# Tuning an antibody against a DUF86 protein

The starting design is an antibody Fv whose heavy chain (HC) and light chain (LC) sit across helices and loops of a DUF86 domain-containing protein from a Thermoprotei archaeon. All structures and binding changes here are computed predictions, not measurements.

Target: MLKIFKDIQDALDELKAITRFSESDFLSNRTLRFSARFSVIQIVEAASDLGIAILEKDFSETAESYREVFTKLALKGVIKSETAEELEKMSSLRNMIIHRYWGVDDRKIYQRGRRICV

Starting design: VH: QVQLKESGPGLVAPSQSLSITCTVSGFSLTDHEVNWVRQPPEKGLEWLGMIDEEGDTFYNSALKSRLSITKDNSKSQVFLKMNSLQTDDTARYYCAMTITLRPREYWGQGTLVTVSA VL: NIMMTQSPSSLAVSAGEKVTMSCKSSQSLLFELKGKNALAWYQQKPGQSPKLLIYWASNRASGVPDRFTGSGSGTDFTLTINSVQTEDLAVYYCHQFLSEPTFGGGTKLEIK

Numbering runs sequentially along each chain. Antibody residues carry HC or LC, and unprefixed residues belong to the target.

Acidic side chains in CDR-H1 and CDR-H2 face the target's Arg67, Arg100, Lys108 and Arg112. CDR-H3 lies against the Ala63 to Tyr66 stretch and His99, while the light chain covers a largely hydrophobic patch including Phe38, Ile98 and Tyr101. Each mutant is built on, and compared with, the baseline: the best design so far.

## CDR-H2 and the basic patch

HC Glu54 rests against Ser92, hydrogen-bonds to it and forms a salt bridge with Arg112. Does HC Glu54→Ala improve binding, or is it a liability?

Prediction: It's a liability. Alanine makes no lasting target contact. Elsewhere, HC Phe58 meets Gly103 and HC His32 leaves Glu64. The likely cost is the carboxylate, which suits both a hydroxyl and a positive charge.

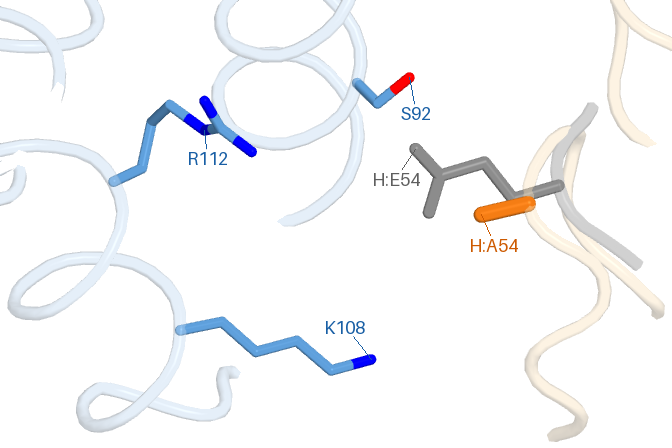
HC Glu54→Ala beside Ser92, Lys108 and Arg112, with the old side chain gray, the new one orange and target residues blue. These views use one predicted model apiece and draw its polar contacts as dashes; the text counts only contacts that most of the models share.

## Around Ile98, His99 and Trp102

LC Phe97, in CDR-L3, only grazes Trp102. Does LC Phe97→Trp do anything to binding at all?

Prediction: Yes, it strengthens it. Tryptophan lies against His99 and hydrogen-bonds to the Ile98 backbone, while the HC Thr30 backbone gains a hydrogen bond to Arg67. The indole probably helps by offering a donor that phenylalanine lacks. This mutation joins the baseline.

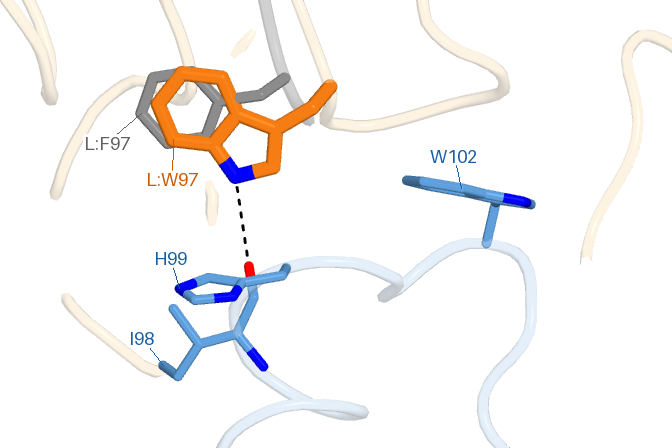
LC Phe97→Trp with Ile98, His99 and Trp102.

LC Phe31, in CDR-L1, nestles against Ile97, Ile98 and Tyr101. Is LC Phe31→Tyr a help, a hindrance, or neither?

Prediction: A hindrance. Tyrosine keeps Ile98 and Tyr101 but trades its packing against Ile97 for a hydrogen bond to that residue's backbone. HC Glu33 also loses its hydrogen bond to His99. The new bond may not repay the cost of putting a hydroxyl in greasy surroundings.

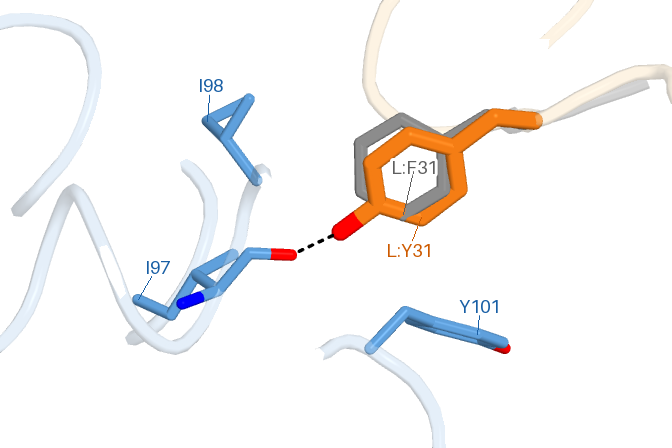
LC Phe31→Tyr with Ile97, Ile98 and Tyr101.

LC Glu100, in CDR-L3, brushes Trp102. Which tag fits LC Glu100→Pro: better, worse or tie?

Prediction: Tie. Proline settles against Trp102, and HC Asp31 against Arg67, with no net benefit. The glutamate's charge seems dispensable, but a tie leaves the baseline unchanged.

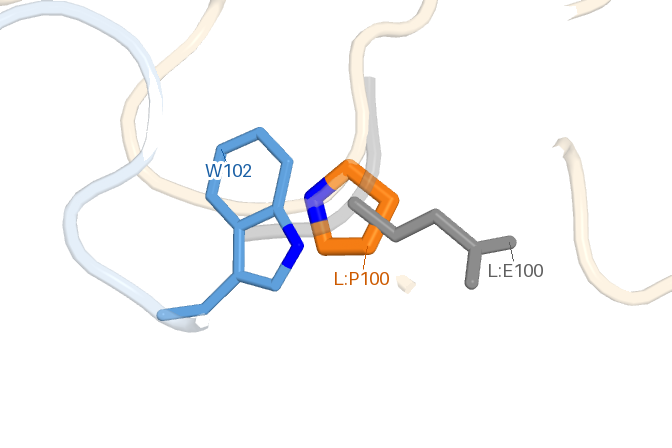
LC Glu100→Pro with Trp102.

HC Thr100, in CDR-H3, leans on His99. Does HC Thr100→Ser improve binding, or is it a liability?

Prediction: Neither; it's neutral. Serine only skims Glu64, Tyr66, Arg94, Asn95 and His99, and HC His32 slips off Glu64. Threonine's methyl group apparently contributes little in this baseline.

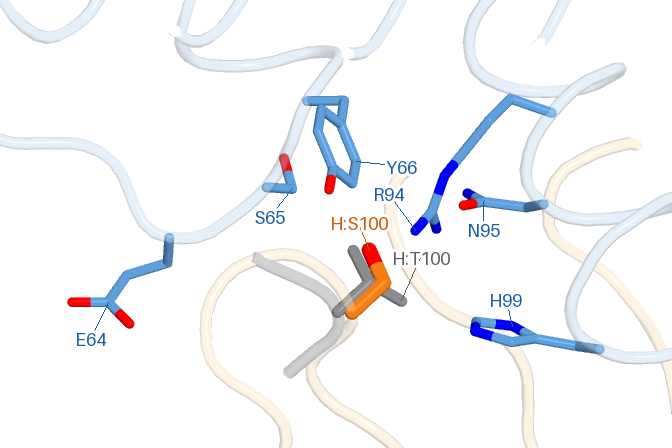
HC Thr100→Ser with Glu64, Ser65, Tyr66, Arg94, Asn95 and His99.

Back at LC Glu100 and its light touch on Trp102, does LC Glu100→Leu do anything to binding?

Prediction: Yes, it weakens it greatly. The antibody can no longer be placed on the target with confidence. Proline removes the same charge harmlessly, so charge loss alone is an unlikely cause, and the contacts offer no explanation.

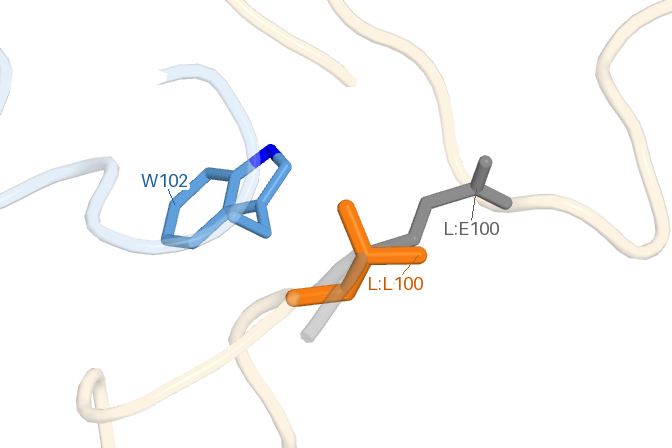
LC Glu100→Leu with Trp102.

LC Trp56, in CDR-L2, rests on Ile98. What's the verdict on LC Trp56→Met: a help, a hindrance, or neither?

Prediction: A hindrance. Methionine finds no stable contact. Among other shifts, LC Leu98 meets Tyr101 and HC Glu33 loses its hydrogen bond to His99. A slim, flexible chain probably cannot cover Ile98 as a broad ring does.

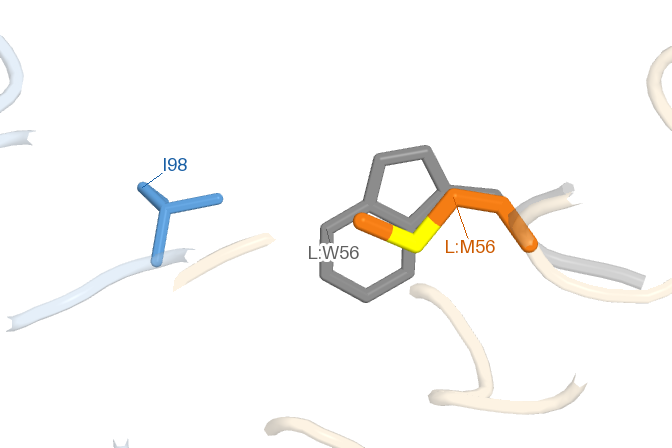
LC Trp56→Met with Ile98.

## The acidic sites, Glu64 and Glu45

HC Ile99, in CDR-H3, sits against Glu64. Is the HC Ile99→His mutant better, worse or a tie?

Prediction: Tie. Histidine keeps the packing and hydrogen-bonds to Glu64's side chain and backbone, while HC Asp31 settles against Arg67. The new bonds may merely replace ones these polar groups would make with water.

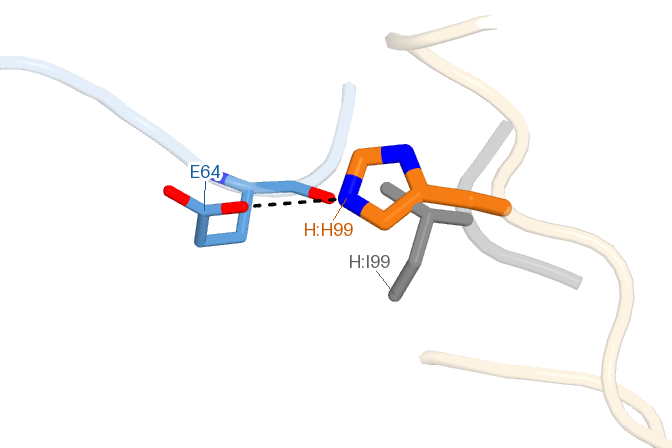
HC Ile99→His with Glu64.

LC Lys34, in CDR-L1, forms a salt bridge with Glu45 and lies along Ile98, though close to the like charge of Arg94. Does LC Lys34→Leu improve binding, or is it a liability?

Prediction: It's a severe liability. No reliable binding arrangement emerges, so there are no new contacts to read. Pairing with Glu45 plausibly matters much more than any repulsion from Arg94.

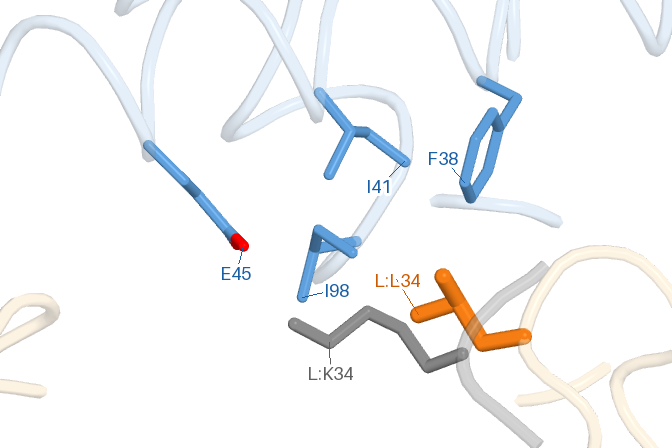
LC Lys34→Leu with Phe38, Ile41, Glu45 and Ile98.

## CDR-H3 and CDR-H1

HC Pro103, in CDR-H3, has no consistent contact with the target. Does HC Pro103→Trp do anything to binding at all?

Prediction: Yes, it strengthens it greatly. Tryptophan presses against His99, and HC Thr100 now touches and hydrogen-bonds to Asn95. LC Lys34 is no longer close to Arg94, though HC Glu33 loses its hydrogen bond to His99 and HC Leu101 leaves Ala63. The large ring probably fills unused space, and removing proline may also let the loop resettle. This mutation joins the baseline.

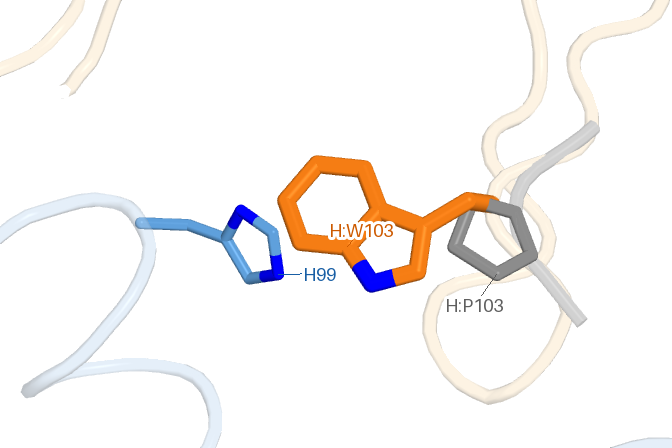
HC Pro103→Trp with His99.

HC Asp31, in CDR-H1, makes a salt bridge with Arg67. Is HC Asp31→Thr a help, a hindrance, or neither?

Prediction: A hindrance. Threonine hardly reaches Arg67, and LC Leu33 comes away from Tyr101. A neutral hydroxyl appears to be a poor substitute for a negative charge facing arginine.

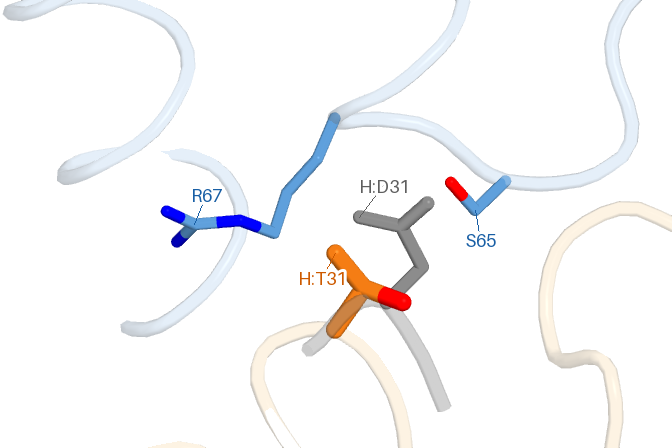
HC Asp31→Thr with Ser65 and Arg67.

In the current baseline, HC Ile99 only grazes Glu64. How should we tag HC Ile99→Ala: better, worse or tie?

Prediction: Worse. Alanine sits against Glu64, and HC Leu101 regains Ala63 and makes a backbone-to-backbone hydrogen bond with Glu64. Farther off, HC Glu54 gives up Ser92 and a salt bridge with Lys108, and pairs with Arg67. Since histidine is tolerated in the earlier baseline, bulk here may help hold the heavy-chain loops in position.

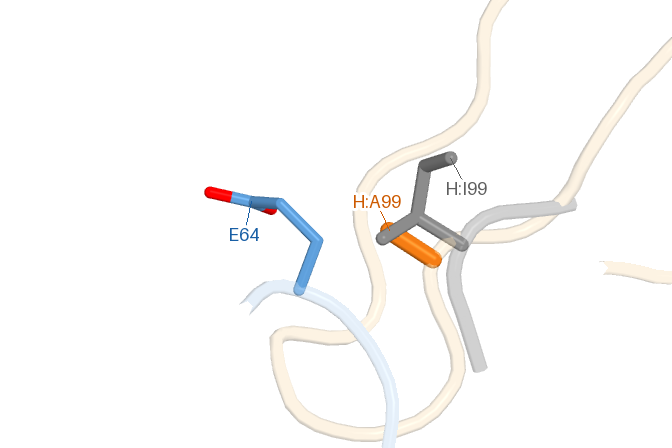
HC Ile99→Ala with Glu64.

HC Arg102, in CDR-H3, hydrogen-bonds to the Ala63 backbone. Does HC Arg102→Lys improve binding, or is it a liability?

Prediction: Neither; it's neutral. Lysine instead lies against Glu64 and forms a salt bridge with it, which looks like an even trade.

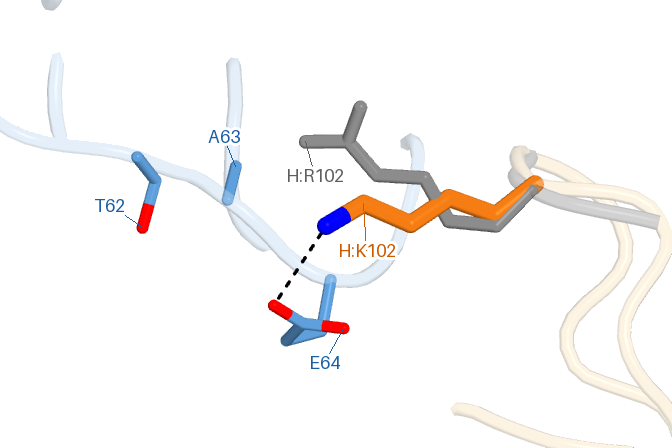
HC Arg102→Lys with Thr62, Ala63 and Glu64.

HC Glu33, in CDR-H1, forms a salt bridge with Arg100. Does HC Glu33→Tyr change binding at all?

Prediction: Yes, it weakens it. Tyrosine rests on His99 and hydrogen-bonds to it, while HC Asp31 gains packing against Arg67 and HC Asp52 against Arg100. These additions apparently fail to cover the lost charge pair.

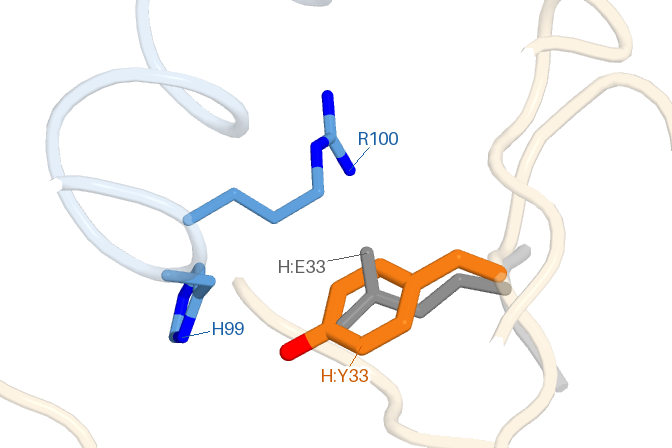
HC Glu33→Tyr with His99 and Arg100.

## CDR-L3 beside Tyr101

LC Leu98 makes only glancing contact with Tyr101 and Trp102. What's the verdict on LC Leu98→Pro: a help, a hindrance, or neither?

Prediction: Neither, really. Proline touches the same residues just as faintly, suggesting that this side chain bears little of the load.

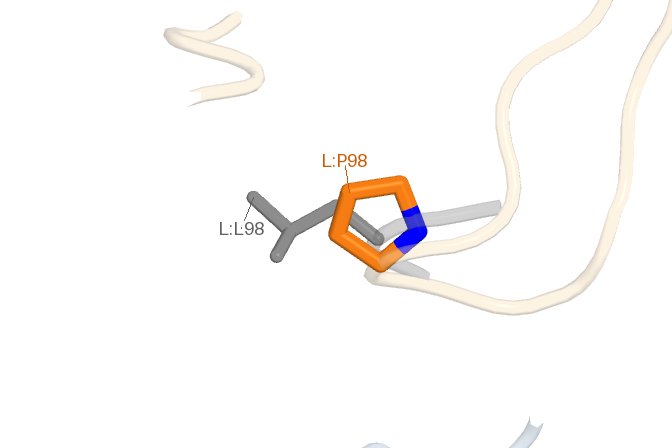
LC Leu98→Pro, with no target residue near enough to draw.

## The whole interface

The best design carries LC Phe97→Trp + HC Pro103→Trp. It is predicted to bind far better than the starting design, with a confidently modelled interface.

Final design: VH: QVQLKESGPGLVAPSQSLSITCTVSGFSLTDHEVNWVRQPPEKGLEWLGMIDEEGDTFYNSALKSRLSITKDNSKSQVFLKMNSLQTDDTARYYCAMTITLRWREYWGQGTLVTVSA VL: NIMMTQSPSSLAVSAGEKVTMSCKSSQSLLFELKGKNALAWYQQKPGQSPKLLIYWASNRASGVPDRFTGSGSGTDFTLTINSVQTEDLAVYYCHQWLSEPTFGGGTKLEIK

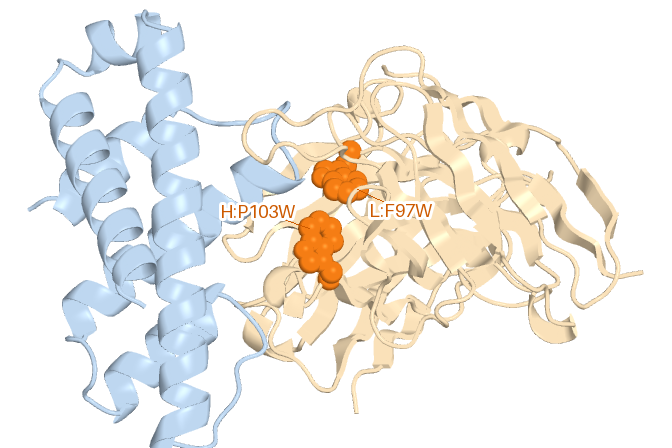
The final complex, with the target pale blue, the antibody pale orange and the side chains of LC Phe97→Trp + HC Pro103→Trp as orange spheres.

## What this target wants

The predictions favor large aromatic side chains around His99. Tryptophans at LC 97 and HC 103 both lie against it, and the former also hydrogen-bonds to the Ile98 backbone. The neighboring hydrophobic patch prefers phenylalanine over tyrosine at LC 31, and tryptophan over methionine at LC 56.

Around that center they favor matched charges: acids at HC 31 for Arg67, HC 33 for Arg100 and HC 54 for Lys108 and Arg112, plus lysine at LC 34 for Glu45. There is some latitude at HC 100, HC 102 and LC 98, where the tested substitutions are neutral.

They argue against neutralizing those charged positions, shrinking HC 99 to alanine or putting leucine at LC 100. An extra hydrogen bond alone does not promise better predicted binding, especially when it comes at the expense of a salt bridge or hydrophobic packing.